Researcher: The target is a glutaredoxin family protein from Bacillaceae, possibly one domain of it: MNKKKLVMYSKDQCHLCKKAKEAVQPLLEEFDLIFEEIDIYQDDELIERYSLMIPVVEYEGEMLLYGQVTKDSLRKRLLKQMPID

The starting binder is a nanobody, numbered sequentially along its chain: DVQLVESGGGLVQAGGSLRLSCAASGFTFSKYLMYWGRQAPGKGREWVSGIDPGGDNIAYASSVKGRFTISRDNAKNTLYLQMNNLKPEDTALYYCVKLDIYLDSDDGNFERYRYWGQGTQVTVSS

Predicted structure:
């Protein structure tokens, strides 16, 4: 079975990114997701797209949340992404 | 109506400096992410530098880091770009950009929209 990914765009020395990672952890088990964290400073396109908004959490290419990420807010966004059938 | 009016461009020798300004009106400037973009002749638009509403989070493209400094004065509704040690490859039309990020009520995802100014020309001679 191919697990879907939850992707977080972040950087080192980022307080909100640490909080977002903590919020993400319990949801990975609940939704059976793989977690990928990407350092935006590896690529100018990533800096352009994300730098002013980090942390940014995406699922299937859609930005679910940015900045202040909580478990409850992220859970609500993830539920909207799930297939009904 | 959103208005973004850039100024401060001109002709300068390589190694020189220019300071660009962008006068913003028609929105609450202090609430929005802003950035500078540029377009060199025959090329697509390139992101240069961005700054968050409070001025605390700043980012630069790798090609300008260490030479350019973005800043904002929220009391004057003005965005700035200090450009030092200019190179011929910095020759471009420079744009002030307002970035809107909003929640799409239908799917609950955040979307981006960009408002662009008319641009100010910077020409760097060797």
């Amino acid at each position: 079975m191919n697990k879907k990914k939850l992707v977080m765009y972040s950087k080192d020395q980022c307080h909100l990114c640490k909080k977002a990672k903590e919020a993400v952890q319990p949801l990975l088990e609940e939704f059976d997701l793989i977690f990928e964290e990407i350092d935006i400073y590896q690529d100018d396109e990533l800096i352009e797209r994300y730098s002013l908004m980090i942390p940014v959490v995406e699922y299937e290419g859609e930005m679910l949340l940015y900045g202040q990420v909580t478990k409850d807010s992220l859970r609500k966004r993830l539920l909207k992404q799930m297939p009904i059938d | 109506d959103v208005q973004l009016v850039e100024s401060g461009g001109g002709l300068v020798q390589a190694g020189g400096s220019l300071r660009l300004s962008c006068a913003a009106s028609g929105f609450t400037f202090s609430k929005y992410l802003m950035y500078w973009g540029r377009q060199a002749p025959g090329k697509g638009r390139e992101w240069v530098s961005g700054i968050d509403p409070g001025g605390d989070n700043i980012a630069y493209a790798s090609s300008v880091k260490g030479r350019f400094t973005i800043s904002r004065d929220n009391a004057k509704n003005t965005l700035y770009l200090q450009m030092n040690n200019l190179k011929p490859e910095d020759t471009a039309l420079y744009y002030c950009v307002k970035l809107d990020i909003y929640l799409d009520s239908d799917d609950g995802n955040f979307e981006r929209y960009r408002y662009w100014g008319q641009g100010t020309q910077v020409t760097v001679s060797s």

How does it sit?

Modeller: All structures and effects here are computed, with none measured by experiment. The binder's CDR3 lays Ile101 against target Met53 and Tyr66, and Phe110 against a target strand, while reaching Arg49, Glu62 and Arg77. Binder Leu33 meets target Leu52 in a loop. From the framework, Trp47 rests on the target's helical Ile47 and Glu48, and Ser62 hydrogen-bonds to its Asp44.

Researcher: The first step swaps binder residues: Ile101Tyr and Phe110Val. Ile101 lies against target Met53 and Tyr66, and Phe110 against Met63, Leu64 and Tyr66.

Modeller: The pair is predicted to be deleterious, so the starting design stays. The variant has no reliable placement. Valine may cover too little of this hydrophobic patch, or tyrosine may crowd it.

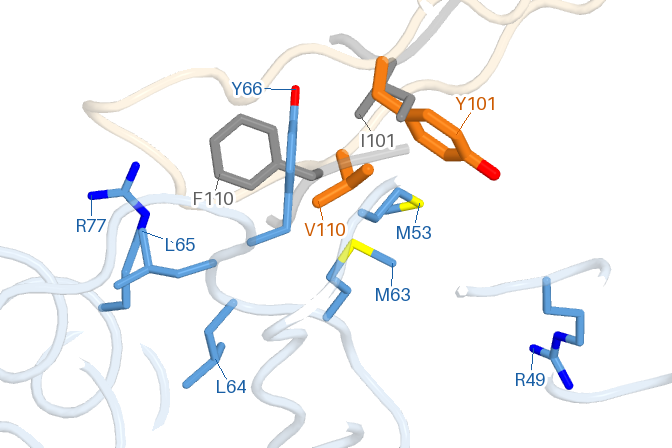
Phe110Val and Ile101Tyr near Met53, Met63, Leu64 and Tyr66, with old side chains gray, new ones orange and target residues blue. These views use one predicted model apiece and draw its polar contacts as dashes; the discussion ignores those that don't recur across predictions.

Researcher: What about Leu33Trp with Ile101Met? Leu33, in CDR1, contacts target Leu52, while Ile101 meets Met53 and Tyr66.

Modeller: A deleterious effect is predicted, with the binding position left uncertain. Both replacements are hydrophobic, so shape may be the trouble: tryptophan is much bulkier, and methionine more flexible.

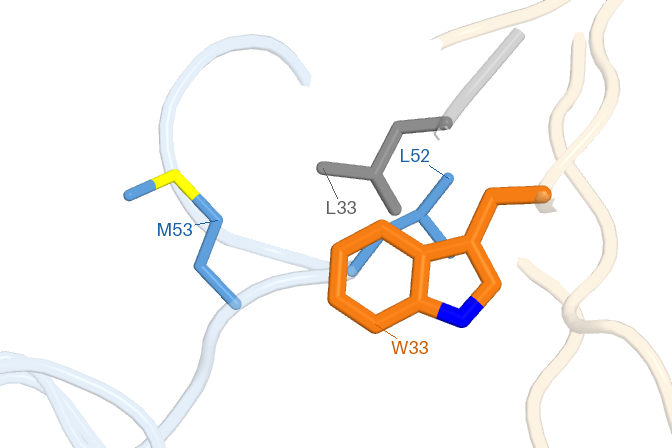
Leu33Trp beside target Leu52 and Met53.

Researcher: Next are Ile51Phe and Ile101Lys. Ile51, in CDR2, only grazes target Leu52, and Ile101 has the same two partners.

Modeller: These are also predicted to be deleterious, and no clear pose emerges. Lysine would bring a charge to a largely nonpolar contact, though phenylalanine could equally disturb the nanobody's own packing.

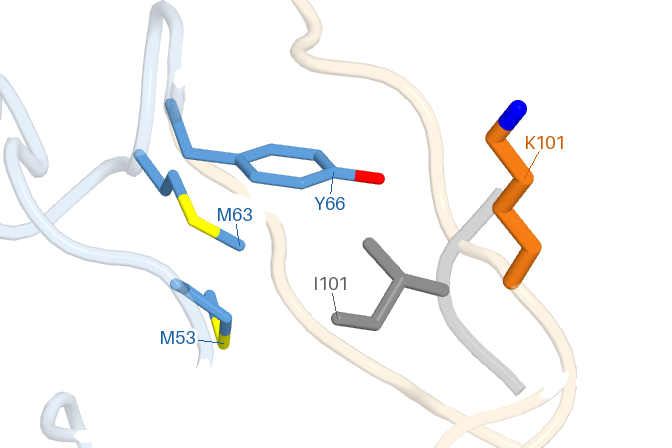
Ile101Lys, overlaid on the earlier pose, near target Met53, Met63 and Tyr66.

Researcher: And Leu33Ile with Phe110Leu, at the contacts with target Leu52 and with Met63, Leu64 and Tyr66?

Modeller: The prediction is deleterious. The complex becomes uncertain although both swaps are conservative. Leucine may lack the broad, flat face that phenylalanine offers the strand, but this step cannot separate the two swaps.

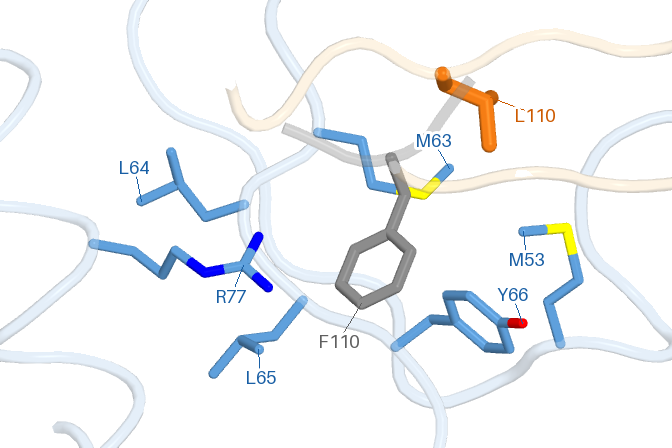
Phe110Leu near target Met63, Leu64, Leu65 and Tyr66.

Researcher: Take Gly108Asn and Arg112Asp. Gly108's backbone hydrogen-bonds to target Arg77. Arg112 bonds to the backbone of target Arg49 and rests against Arg49 and Met53, despite the like charge.

Modeller: Together they are predicted to be deleterious, with no dependable docking. Aspartate would remove the repulsion, but is probably too short to keep arginine's hydrogen bond and packing.

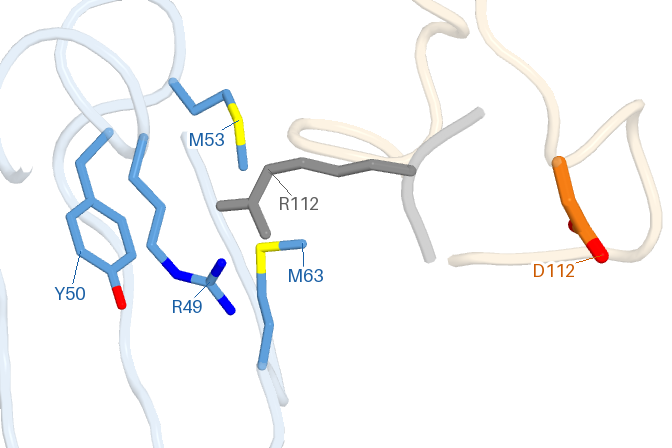
Arg112Asp, overlaid on the earlier pose, near target Arg49, Tyr50 and Met53.

Researcher: How do Phe110Leu and Arg112Met fare? The old residues cover the target's Met63, Leu64 and Tyr66, and its Arg49 and Met53.

Modeller: They are predicted to be deleterious, leaving the starting design ahead. The placement is again doubtful. Methionine can mimic arginine's aliphatic stem but cannot donate its hydrogen bond, and the ring at 110 is lost too.

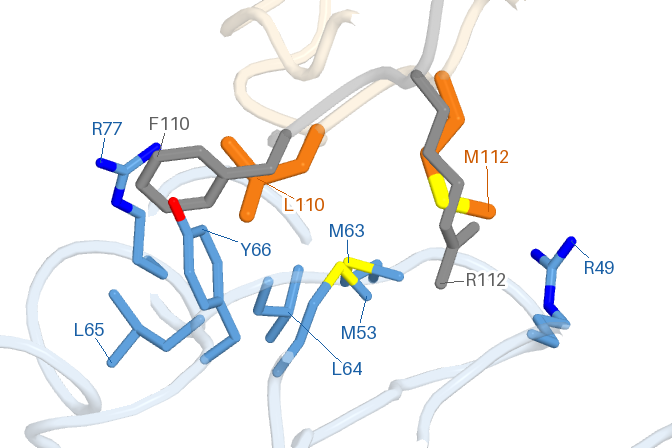
Phe110Leu and Arg112Met near target Arg49, Met53, Met63 and Tyr66.

Researcher: Now consider Gly108Leu and Asn109Thr. Gly108 has its backbone bond to target Arg77, and Asn109 touches and hydrogen-bonds to Glu62.

Modeller: This step is predicted to be beneficial and becomes the best design so far. Leu108 lies against target Lys76, Arg77 and Lys80, and Thr109 still touches Glu62, though both old hydrogen bonds go. Binder Asp107 gains a backbone bond to target Gln81, and Arg112 now meets Met63. Lysine and arginine have long nonpolar stems, and covering them with leucine plausibly helps, although threonine may contribute.

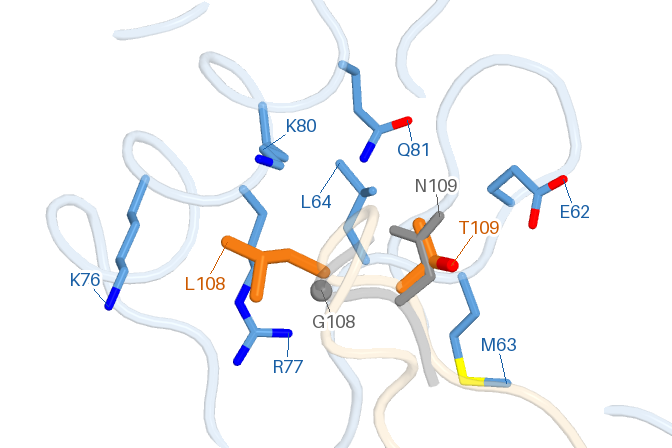
Gly108Leu and Asn109Thr near target Glu62, Lys76, Arg77 and Lys80.

Researcher: Building on that, what of Ile51Val and Leu103Ala? The old residues only brush target Leu52 and Arg77, respectively.

Modeller: The predicted effect is strongly deleterious, with no trustworthy pose. Such faint contacts don't explain it; the larger side chains may support the binder's own structure.

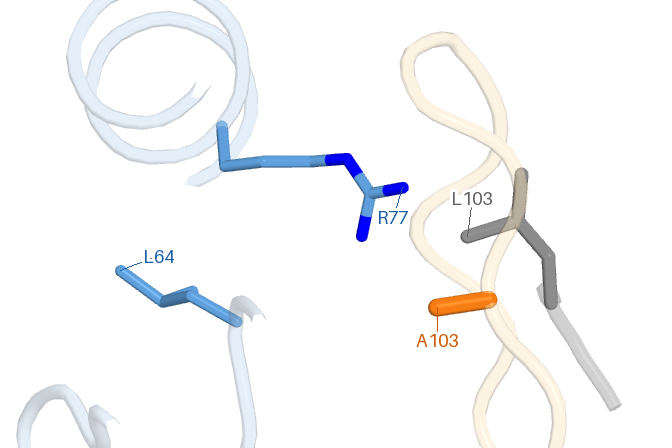
Leu103Ala near target Leu64 and Arg77.

Researcher: Then come Ile101Phe and Arg112Tyr. Ile101 sits on target Met53 and Tyr66, while Arg112 bonds to Arg49's backbone and touches Arg49 and Met63.

Modeller: That combination is predicted to be strongly deleterious. Where it would bind is unclear. Two rigid rings may fit poorly in spaces occupied by a compact branched chain and a flexible one.

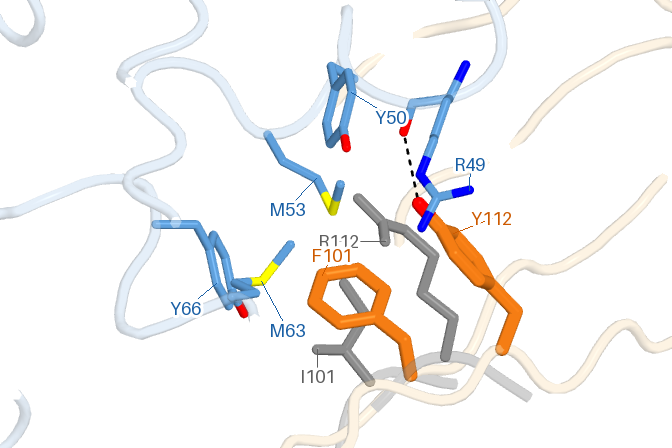
Arg112Tyr and Ile101Phe near target Arg49, Met53, Met63 and Tyr66.

Researcher: What happens with Ile101Ala and Leu108Val? These alter the contacts with target Met53 and Tyr66, and with Lys76, Arg77 and Lys80.

Modeller: A strongly deleterious result is predicted, without a settled pose. Both side chains shrink, which probably removes nonpolar contact in two places at once.

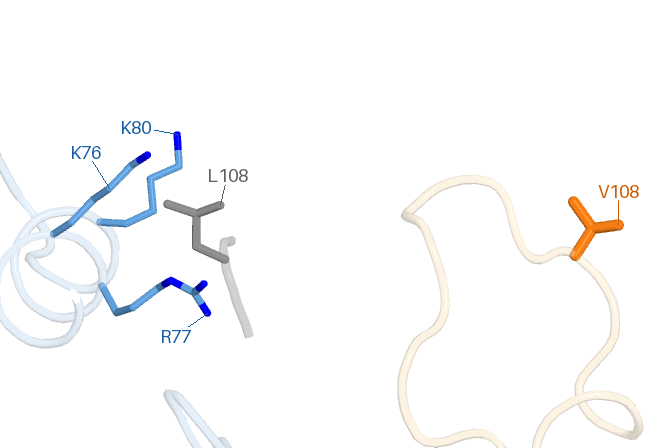
Leu108Val, overlaid on the earlier pose, near target Lys76, Arg77 and Lys80.

Researcher: And Leu108Tyr with Arg112Trp? Leu108 covers those same basic target residues, and Arg112 lies along Arg49 and Met63.

Modeller: These too are predicted to be strongly deleterious, and the docking is unresolved. Aromatic rings can pair well with positive side chains, but here either might be too bulky for the loop's arrangement.

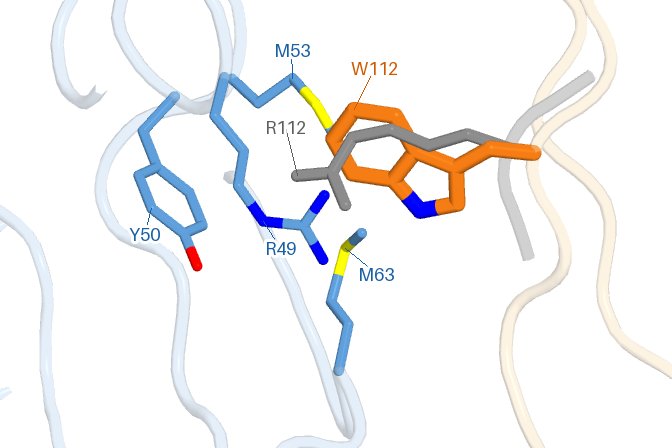
Arg112Trp, overlaid on the earlier pose, near target Arg49, Met53 and Met63.

Researcher: Consider Tyr35Lys and Arg112Lys. Tyr35 lightly touches target Glu48, and Arg112 has its bond to Arg49's backbone.

Modeller: The prediction is strongly deleterious, with no convincing placement. Lysine keeps the charge at 112 but lacks arginine's flat, multi-donor tip. Losing the ring at 35 could also unsettle the binder, whatever the attraction to Glu48.

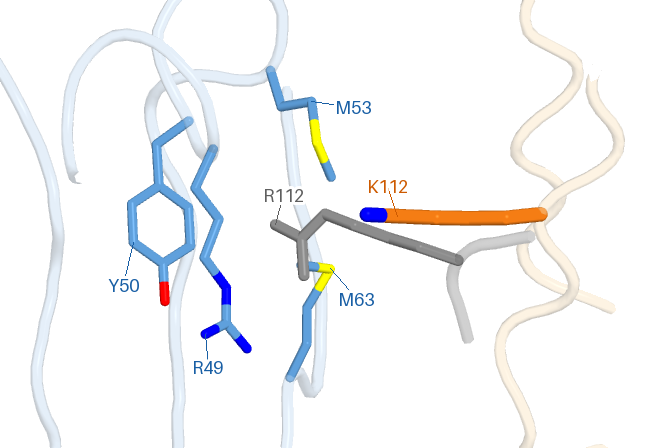
Arg112Lys near target Arg49, Tyr50, Met53 and Met63.

Researcher: How about Phe110Leu with Arg112Gln? Phe110 now spans target Met63 through Tyr66, with a backbone-to-backbone hydrogen bond to Met63. Arg112 contacts Arg49 and Met63.

Modeller: This pair is predicted to be deleterious, and its pose is uncertain. Glutamine can donate a hydrogen bond but has less reach, and leucine probably covers less of the strand.

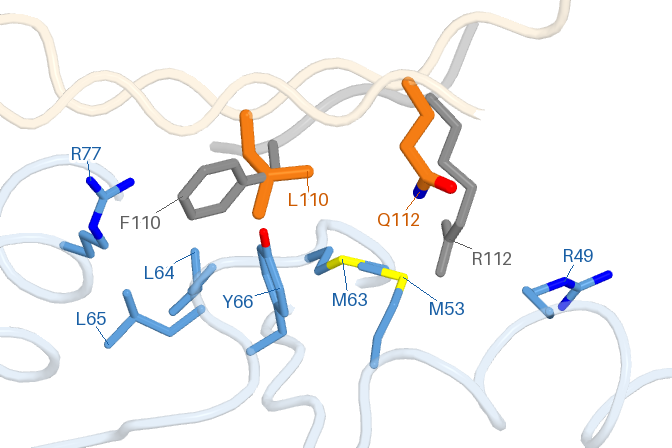
Phe110Leu and Arg112Gln near target Arg49 and Met63 through Tyr66.

Researcher: Next, Ile51Pro and Arg112Asp. Ile51 is at the fringe of target Leu52, and Arg112 is against Arg49 and Met63.

Modeller: They are predicted to be strongly deleterious, with no reliable complex. Proline may distort the strand leading into CDR2, and an opposite charge at 112 again offers no evident rescue.

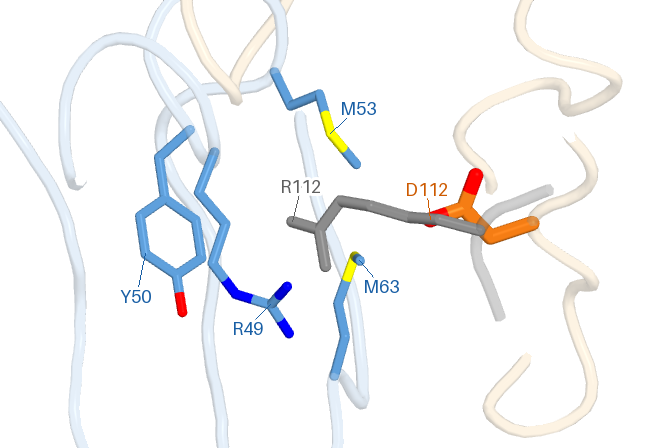
Arg112Asp, overlaid on the earlier pose, near target Arg49, Met53 and Met63.

Researcher: What do Leu103Gly and Leu108Glu do? Leu103 skims target Arg77, and Leu108 rests on Lys76, Arg77 and Lys80.

Modeller: The step is predicted to be deleterious, so the Leu108 and Thr109 design stays. Gly103 has no lasting contact. Glu108 hydrogen-bonds to target Gln81 instead of packing on the basic residues. Binder Asp107 loses its bond to Gln81, and Phe110 loses its backbone bond to Met63 and its contact with Leu65. The loop seems to shift, through either glycine's flexibility or the loss of Leu108.

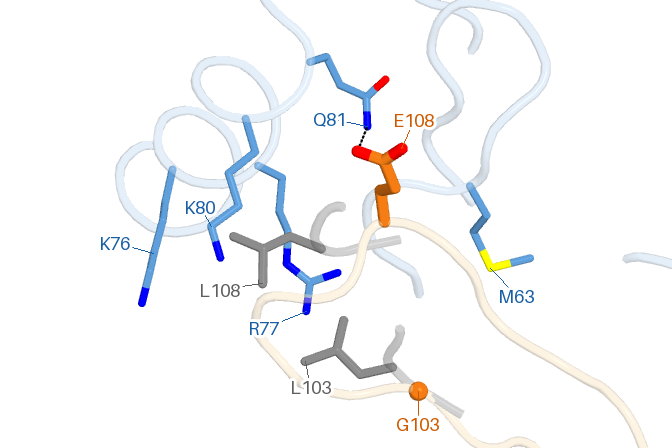
Leu108Glu and Leu103Gly near target Lys76, Arg77, Lys80 and Gln81.

Researcher: Take Ile58Thr and Asp107Thr. Ile58 has only marginal contact with target Leu52. Asp107 bonds through its backbone to Gln81 and lies near the similarly charged Glu62.

Modeller: A beneficial effect is predicted, making this the best design so far. Thr58 remains marginal, and Thr107 keeps the Gln81 bond. Binder Ala59 now meets target Leu52, and Asp106 gains a backbone bond to Lys80. Relieving repulsion with Glu62 is a likely reason, though neither swap is isolated.

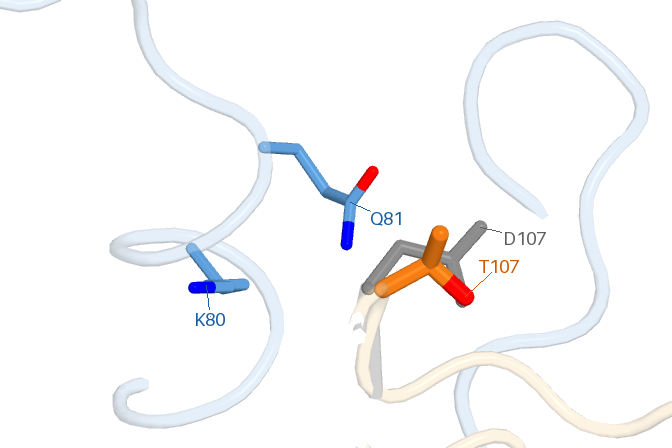
Asp107Thr near target Lys80 and Gln81.

Researcher: From there, what about Leu33Ile and Tyr113Arg? Leu33 contacts target Leu52, and Tyr113 has no consistent partner on the target.

Modeller: The pair is predicted to be beneficial and is carried forward. Ile33 still meets Leu52, and Arg113 makes no lasting contact, so the contacts don't explain the gain. Isoleucine is tolerated here, which suggests Phe110Leu was the problem in their earlier pairing, though the background differs.

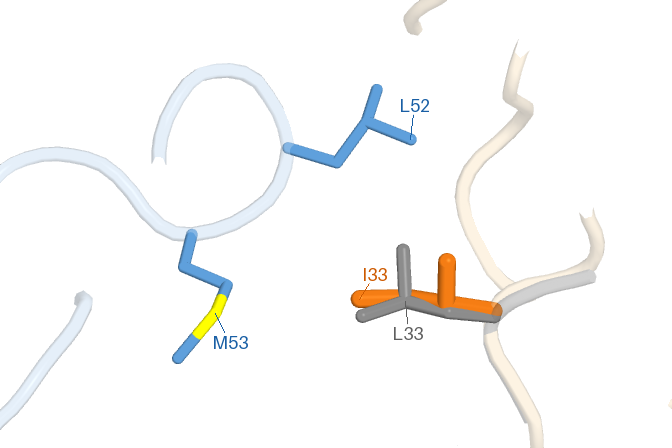
Leu33Ile beside target Leu52 and Met53.

Researcher: And Asp100Asn with Tyr102Ile? Neither old residue is in regular contact with the target.

Modeller: These are predicted to be deleterious and are not kept. The new residues also stay clear of the target, so any effect is presumably indirect, perhaps through the shape of CDR3.

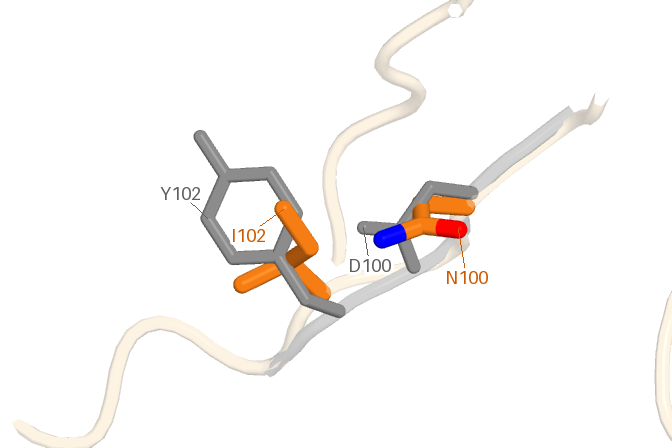
Asp100Asn and Tyr102Ile, with no target residue near enough to draw.

Researcher: Which design is best overall?

Modeller: The one carrying Leu33Ile, Ile58Thr, Asp107Thr, Gly108Leu, Asn109Thr and Tyr113Arg. It is predicted to be far better than the start, with a confidently modelled interface. Its sequence is: DVQLVESGGGLVQAGGSLRLSCAASGFTFSKYIMYWGRQAPGKGREWVSGIDPGGDNTAYASSVKGRFTISRDNAKNTLYLQMNNLKPEDTALYYCVKLDIYLDSDTLTFERRRYWGQGTQVTVSS

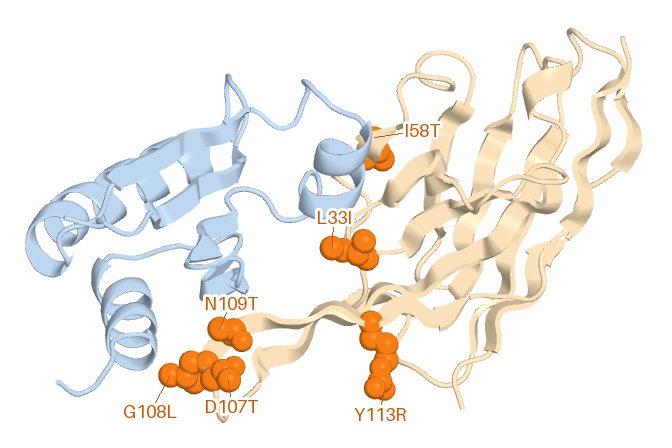
The final complex, with the target pale blue, the binder pale orange and the changed side chains as orange spheres.

Researcher: What does this target want from a binder?

Modeller: The predictions favor a CDR3 with well-fitted nonpolar side chains: Ile101 on target Met53 and Tyr66, Phe110 along Met63 through Tyr66 with its backbone bond, and Leu108 on Arg77 and Lys80. They favor keeping Arg112, which bonds to target Arg49's backbone despite the like charge, and small neutral residues at 107 and 109, near target Glu62.

Outside CDR3, the favored design has binder Ile33 and Ala59 on target Leu52, Trp47 on Ile47 and Glu48, and hydrogen bonds from Tyr35 to Glu48's backbone and from Ser62 to Asp44.

Swaps always came in pairs, so individual blame is uncertain. Still, the predictions argue against replacing Ile101, Phe110 or Arg112, against adding bulky rings at the contacts, and against choosing acidic residues merely because the target is positive nearby. They also counsel care with binder Ile51, Leu103, Asp100 and Tyr102, which touch the target little or not at all but may hold the binder in shape.